The target is a Sel1 repeat family protein from the PVC group.

Target sequence: MGARESELTKLRKRAEAGDASTQYQLGCMYYEGQGVERDYAEALKWYRLAAAQGHNSGLCDVGYCYRNGHGVEQDYAKAIPYYQQAADQGCPTGAFWLAYAYEYGQGVKKDIKKAKHWYQIARSRGDDDAAAALQRLGDE

Starting nanobody sequence: QLQLVESGGGLVQAGGSMRLSCAASRNFRILWMGWHRQAPGKQRELVAKIIEGFTNYADSVKGRFTISRDNTKNTVYLQMNSLKVEDTAVYYCAASSRLGGETYWGQGTQVTVSS

The predicted pose of the binder on its target:
């Protein structure tokens, strides 16, 4: 077993032991095909484990997988609670996707006022995509 | 607004080394950072990318280039060794805060490798 495979085995052991940060890292590796063959189902498995521990990026990326049907049947509504929990924990990405969902009625009833509210929260957390969205919606 | 500020670049002889730096203008969560390049008459191509500590490289630079990131400074570096004339390009820093998010680009820095 080569040095590269040994490092992956070490990461897997740490992730299996419950380390949320490593679980998220493994999810990203499978999602992008970095050092492994790309596999959305495997990525989602690791993202779910991280999300179950409240990991913000894990929560957001489980939601993203539902939004786009990656490793799971596409379902806008199932993405919403993941974004909401991340947003409630201060994650700018969760606030951004929640705002996006309200702007376009994806898994929630379309509501531009709620969309602007969550974009404003994401912007206050340093989210430039949210700032651009507010400019587009006339909040400037 | 997020700005990416590149430094480094310039003229170097083939076989030489050069280090590029790129700093994000504010301290917020960046999911990935990386470097792309565009040679004269060619399309922009990925050179190297770092996401959550893991690296990916274009085949043409593997073993010669190293990407690294200083999370405390939101800065990414590209160490370029054993440079070849074919590495001549404008090098662009890139970053995004999330999966599916916007890609933010630096203005680019010229690297010219002379024989």
């Amino acid at each position: 077993m080569g040095a590269r495979e040994s490092e992956l085995t070490k990461l897997r052991k740490r992730a299996e032991a419950g380390d949320a940060s490593t679980q998220y890292q493994l999810g990203c590796m499978y999602y992008e095909g970095q050092g492994v063959e790309r596999d959305y189902a495997e990525a989602l498995k690791w993202y779910r484990l991280a999300a179950a521990q409240g990991h913000n990026s894990g929560l957001c990326d489980v939601g993203y997988c539902y939004r786009n049907g990656h490793g799971v049947e596409q379902d806008y509504a199932k993405a919403i609670p993941y974004y909401q929990q991340a947003a409630d924990q201060g994650c700018p990405t969760g606030a951004f996707w929640l705002a996006y969902a309200y702007e376009y009625g994806q898994g929630v009833k379309k509501d531009i006022k709620k969309a602007k509210h969550w974009y404003q929260i994401a912007r206050s957390r340093g989210d430039d995509d949210a700032a651009a969205a507010l400019q587009r919606l006339g909040d400037e | 607004q997020l700005q990416l500020v590149e430094s480094g670049g310039g003229l170097v002889q083939a076989g030489g080394s050069m280090r590029l730096s790129c700093a994000a203008s504010r301290n917020f969560r960046i999911l990935w950072m990386g470097w792309h390049r565009q040679a004269p008459g060619k399309q922009r191509e990925l050179v190297a990318k770092i996401i959550e500590g893991f690296t990916n490289y274009a085949d043409s630079v593997k073993g010669r280039f190293t990407i690294s990131r200083d999370n405390t400074k939101n800065t990414v570096y590209l160490q370029m060794n054993s440079l070849k004339v074919e590495d001549t390009a404008v090098y662009y820093c890139a970053a995004s805060s999330r999966l599916g998010g916007e890609t933010y680009w630096g203005q680019g820095t010229q690297v010219t490798v002379s024989s």

All structures and binding outcomes described here are computed predictions, and none comes from an experiment.

The first candidate combines G100I, E102K and Y104H in the binder's CDR3 and is predicted to bind far worse than the start. In the starting design, E102 and Y104 both hydrogen-bond to target D129, and Y104 also rests against target D128. The variant cannot be placed reliably. Disturbing the contacts with these aspartates is a plausible cause, but no single swap can be blamed.

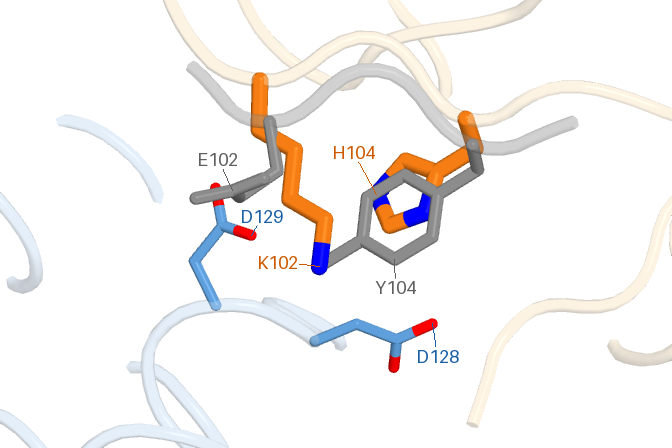
Y104H and E102K beside target D128 and D129, with old side chains in gray, new ones in orange and target residues in blue. In every panel, a dashed line is a polar contact in that particular model; some don't hold up in repeat predictions, and the text doesn't count them.

R29K, I51L and G101H, one swap in each CDR, are strongly disfavored by the calculation. The original residues only graze the target, and the variant has no dependable pose, so the contacts leave the drop unexplained.

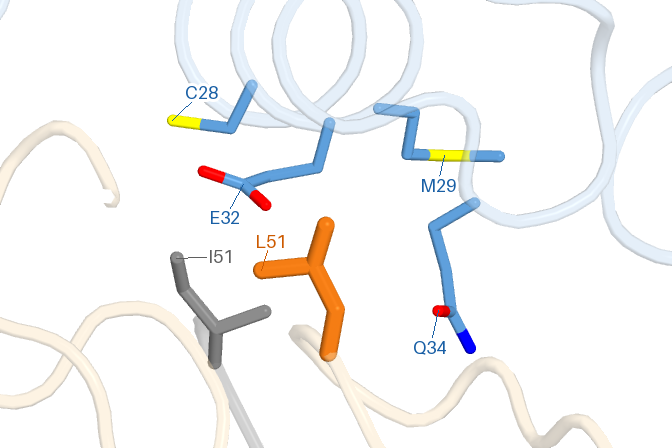
I51L near target C28, M29, E32 and Q34.

L31R in CDR1 is predicted to stabilize the complex. The leucine lies against target Y24, whereas the arginine forms a salt bridge with target E32. Binder K49 gives up its own bridge to E32, and binder I51 now packs against that glutamate. A long, positive side chain seems to suit this acidic spot, and the variant becomes the working design.

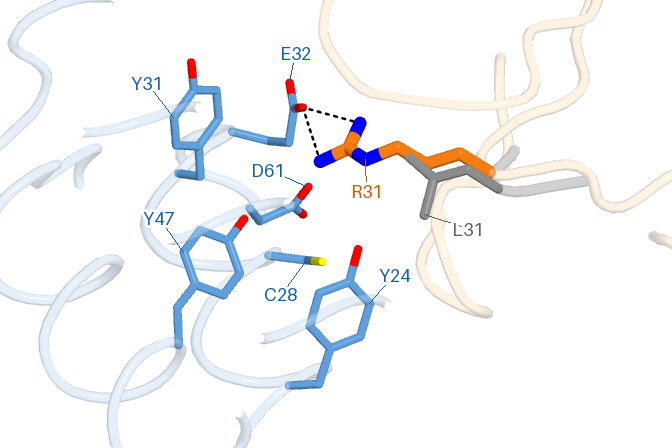
L31R among target Y24, Y31, E32 and D61.

With F28I in CDR1 and L99T and Y104F in CDR3, the nanobody is a far poorer predicted binder. In the working design, L99 nestles against target Y31, D61 and Y64. Threonine offers less nonpolar surface, and phenylalanine lacks the hydroxyl with which Y104 can bond to target D129. Either loss could matter, though there is no trustworthy pose to check.

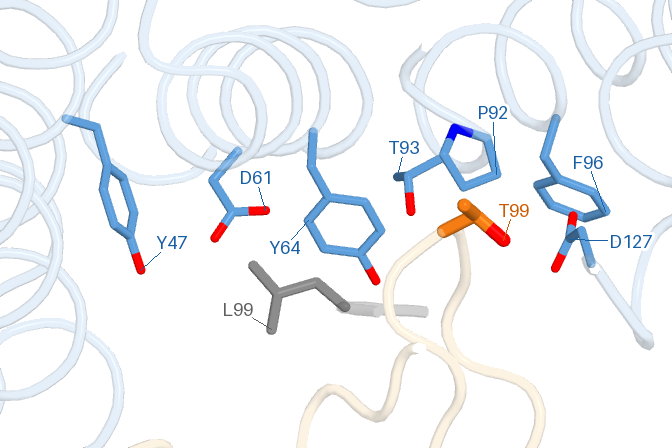
L99T laid onto the earlier design's pose, near target D61, Y64, T93 and F96.

L99Y alone is computed to be highly unfavorable. No convincing binding mode emerges to replace the leucine's packing on target Y31, D61 and Y64. The tyrosine ring may be too bulky for that space.

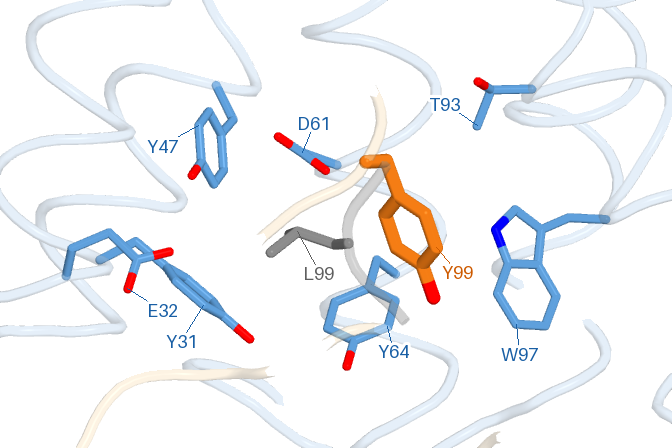
L99Y with target Y31, D61, Y64 and W97.

The candidate carrying R31N, R98G and L99I is predicted to destabilize the complex severely. Binder R98, in CDR3, normally forms salt bridges with target D127 and D129, hydrogen-bonds to T93 and lies along F96 and W97. Glycine has no side chain for this work, and asparagine at binder position 31 has no charge to pair with target E32. These are likely costs, but the pose is uncertain and the swaps cannot be separated.

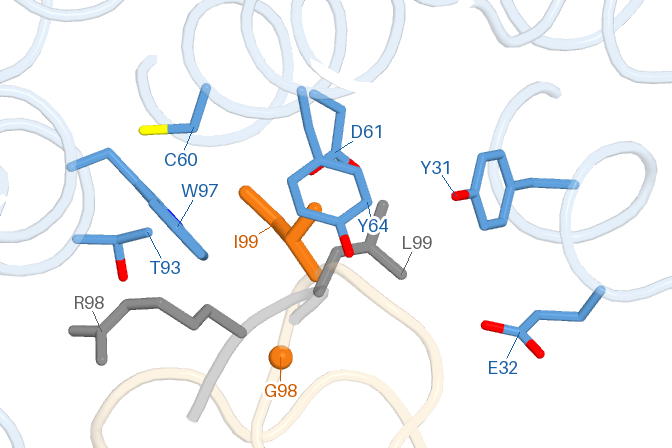
L99I and R98G near target Y31, D61, Y64, T93 and W97.

Combining I51L in CDR2 with G101S and T103V in CDR3 gives a much poorer predicted binder. L51 touches target C28 and Q34 as well as E32, but the nanobody shifts. Binder R98 loses its hydrogen bond to target T93 and its packing on W97, and binder E102 no longer packs against target D129. The CDR3 losses probably outweigh the CDR2 gain, though which swap moves the pose is unclear.

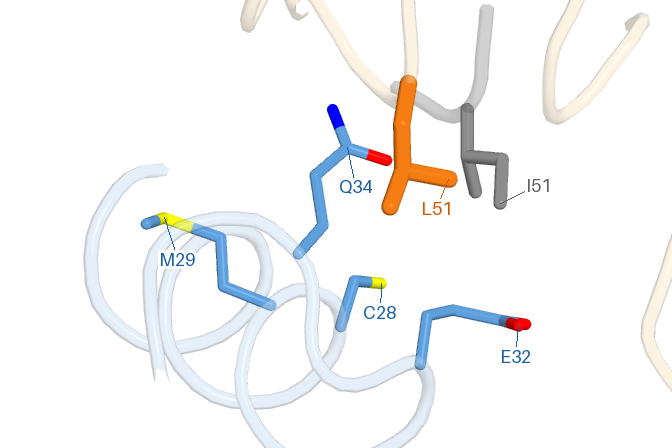
I51L alongside target C28, M29, E32 and Q34.

R26Y in CDR1 is disfavored by the calculation. The arginine forms a salt bridge with target D128, while the tyrosine finds no lasting partner. New packing between binder E52 and target C28 apparently does not repay the lost charge pair.

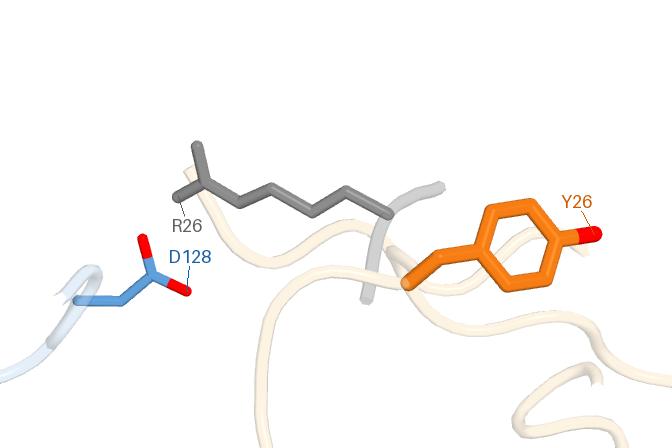
R26Y next to target D128.

The L99A candidate is predicted to bind far worse. Alanine only brushes target D61 and Y64 and no longer reaches Y31. Elsewhere, binder Y104 loses its hydrogen bond to the backbone of target D129, and binder F54 parts from target L11. Taken with L99Y, this suggests a site that needs filling but has limited room.

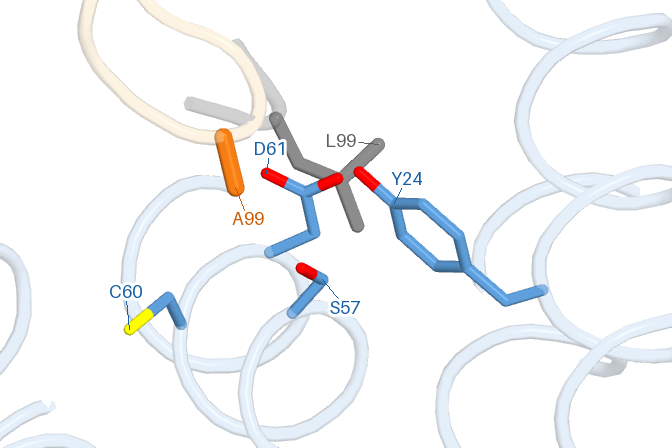
L99A with the old binder laid onto the new pose, near target Y24, S57, C60 and D61.

F54N in CDR2 leaves predicted binding about the same. Asparagine keeps the phenylalanine's contacts with target Q25, M29 and Q34 and trades packing on L11 for hydrogen bonds to Q25. Binder R31 also gains a salt bridge to target D61. Polar gains seem to balance the nonpolar loss, and the working design keeps F54.

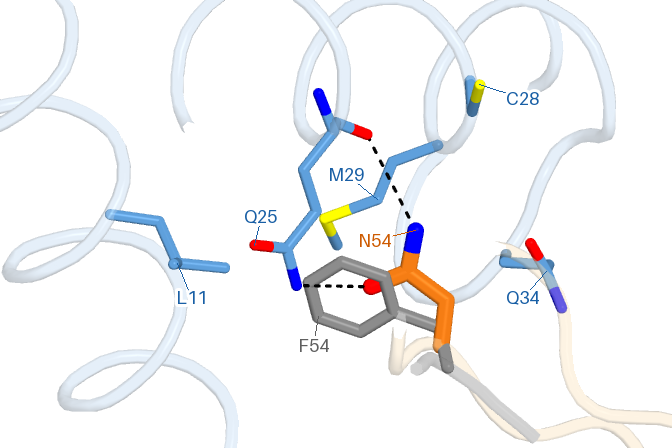
F54N among target L11, Q25, M29 and Q34.

Together, R26Y, I51L and S97L are computed to be favorable. Y26 gives up the salt bridge to target D128 and rests on G126, L51 adds target C28 to the contact with E32, and L97 in CDR3 packs against target D127, which the serine only skimmed. Binder F28 also settles onto target P92 and R125, and binder E52 onto target C28. Broader packing may explain the gain. Since R26Y alone is disfavored, context evidently matters, but no one swap can take the credit. All three join R31 in the working design.

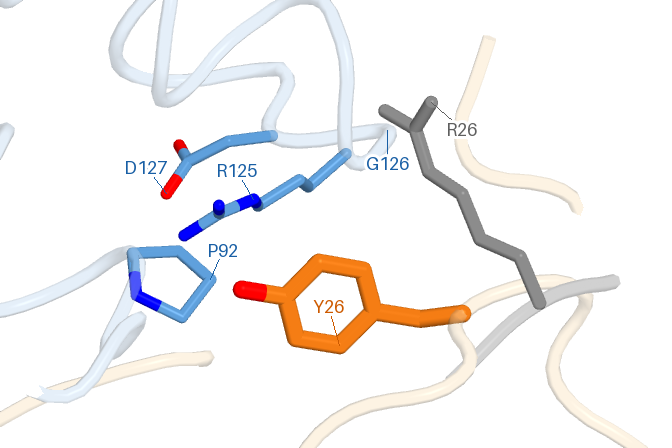
R26Y with the old binder laid onto the new pose, beside target P92, R125, G126 and D127.

The CDR3 swaps R98L, G101K and E102N are predicted to destabilize the complex greatly. Leucine cannot reproduce the salt bridges from R98 to target D127 and D129, or its hydrogen bond to T93. That makes R98L a natural suspect, although the other swaps also lie by target D129 and the variant has no reliable placement.

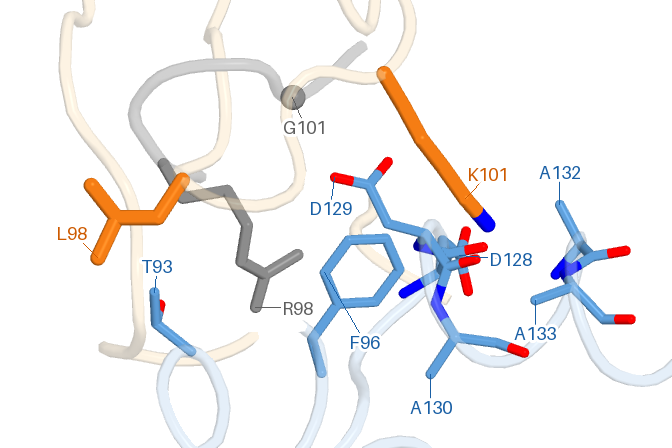
R98L and G101K laid onto the earlier design's pose, near target T93, F96, D128 and D129.

Y26R, R29Y and L99I make a far poorer predicted binder. R26 regains its salt bridge to target D128, Y29 makes only glancing contact, and I99 touches the same target residues as leucine. However, binder F28 lifts off target P92 and R125, and binder E52 leaves target C28. Those losses may contribute, as may isoleucine's different shape, but the contacts do not fully explain so large a drop.

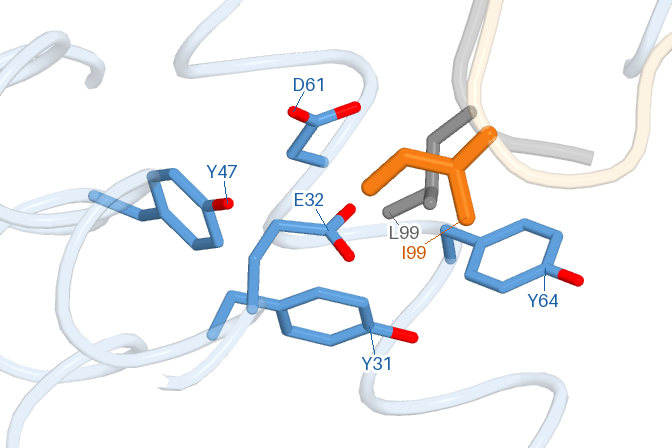
L99I with target Y31, E32, Y47, D61 and Y64.

L99K is heavily disfavored by the calculation. Lysine might be expected to pair with target D61, yet no credible pose results. The leucine also lies against target Y31 and Y64, and confining a charge beside those rings may cost more than a salt bridge could return.

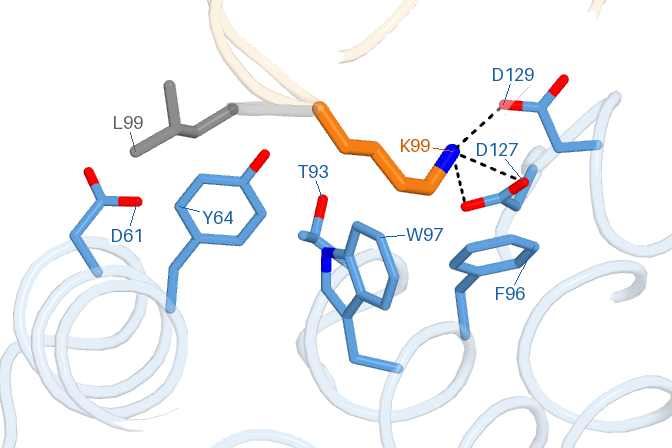
L99K near target D61, Y64, T93 and W97.

A candidate with F28I, R29Y and L99V is predicted to bind worse. I28 touches target G126 in place of P92 and R125, Y29 hardly engages, and the shorter V99 keeps target Y31 and Y64 but loses D61. Binder N56 also loses its hydrogen bond to target Q34. New polar contacts from binder Y26 and R31 appear not to make up for these losses.

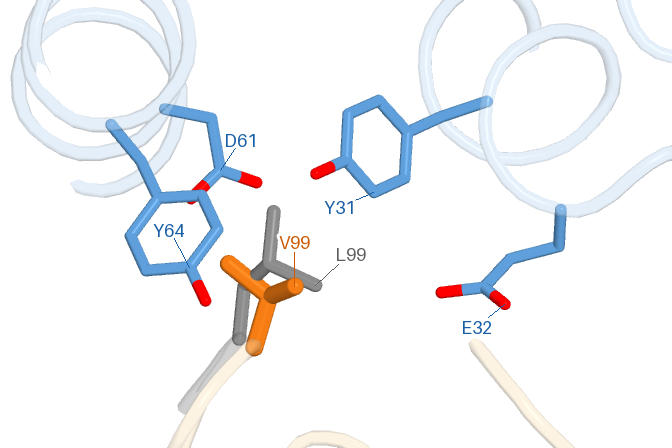
L99V beside target Y31, E32, D61 and Y64.

L51A makes essentially no difference to computed binding. Alanine gives up the packing on target C28 and E32, while binder F54 picks up E32 and binder R31 bridges to target D61. Neighbors seem able to cover for the missing side chain. The working design retains L51.

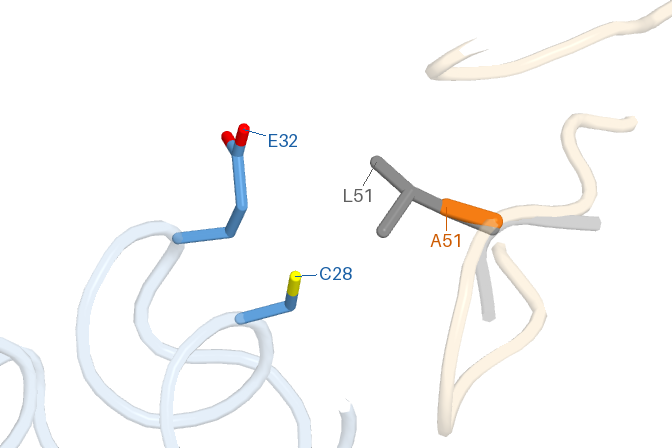
L51A next to target C28 and E32.

E52Y in CDR2 is computed to be unfavorable. Tyrosine still lies against target Y24 and C28, but packing replaces the backbone hydrogen bond to Q25. In CDR1, Y26 and F28 lose their packing on target G126, P92 and R125, while Y26 gains a hydrogen bond to target D128 and binder R29 meets target P92. The cost may therefore be partly local and partly a rearrangement of the neighboring loop.

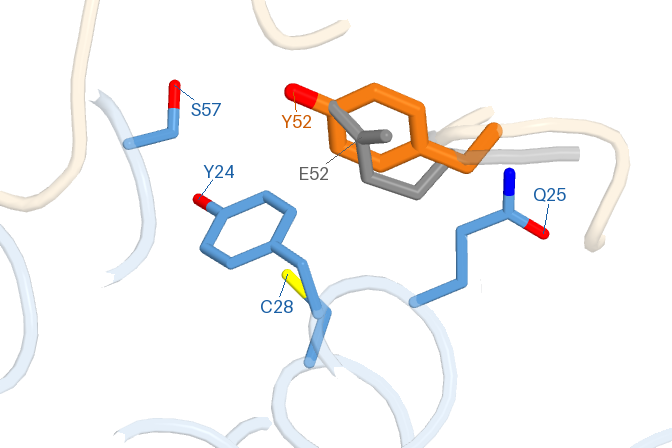
E52Y among target Y24, Q25, C28 and S57.

E52Y, G53L and G100F together are predicted to bind much worse. In the working design, G53 sits lightly by target Q25, and G100 by target Y64 and W97. Large side chains could crowd these spots or strain the loops, adding to the cost of E52Y, but the variant's pose is too uncertain to tell.

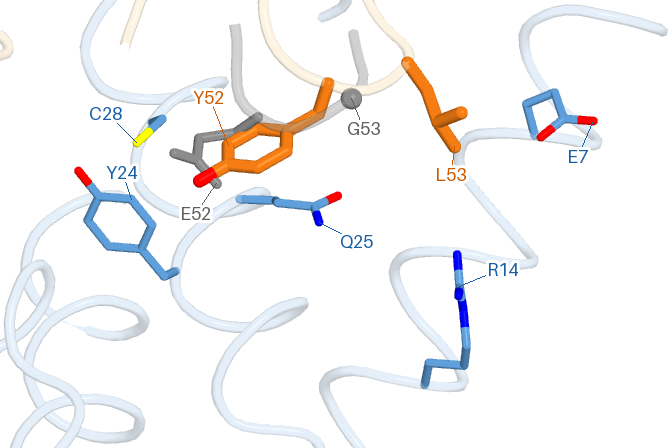
E52Y and G53L near target E7, R14, Y24, Q25 and C28.

The best design in the series carries R26Y, L31R, I51L and S97L. It is a far better predicted binder than the start, and its interface is modelled with confidence.

Final sequence: QLQLVESGGGLVQAGGSMRLSCAASYNFRIRWMGWHRQAPGKQRELVAKILEGFTNYADSVKGRFTISRDNTKNTVYLQMNSLKVEDTAVYYCAASLRLGGETYWGQGTQVTVSS

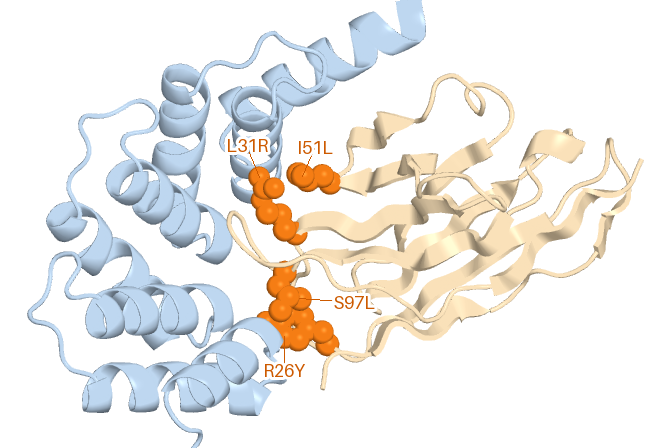
The whole final complex, with the target in pale blue, the binder in pale orange and side chains that differ from the start as orange spheres.

Against this target, the predictions favor a binder that pairs arginines with acidic patches and packs closely around them. CDR3 appears to carry much of the interface. It calls for arginine at 98 to reach target D127 and D129, leucine at 99 to fit against target Y31, D61 and Y64, and tyrosine at 104 to hydrogen-bond to target D129. The case for L99 is the firmest, since positions 98 and 104 change only alongside other swaps.

In CDR1, the calculation prefers arginine at 31, facing target E32. It favors Y26, L51 and L97 as a set, with binder F28 lying on target P92 and R125. CDR2 is more forgiving, accepting alanine at 51 or asparagine at 54, though glutamate is preferred to tyrosine at 52. The predictions argue against a tiny, aromatic or positively charged residue at 99, against R26Y on its own, and against combinations that replace R98 or Y104 or put side chains on the CDR3 glycines at 100 and 101.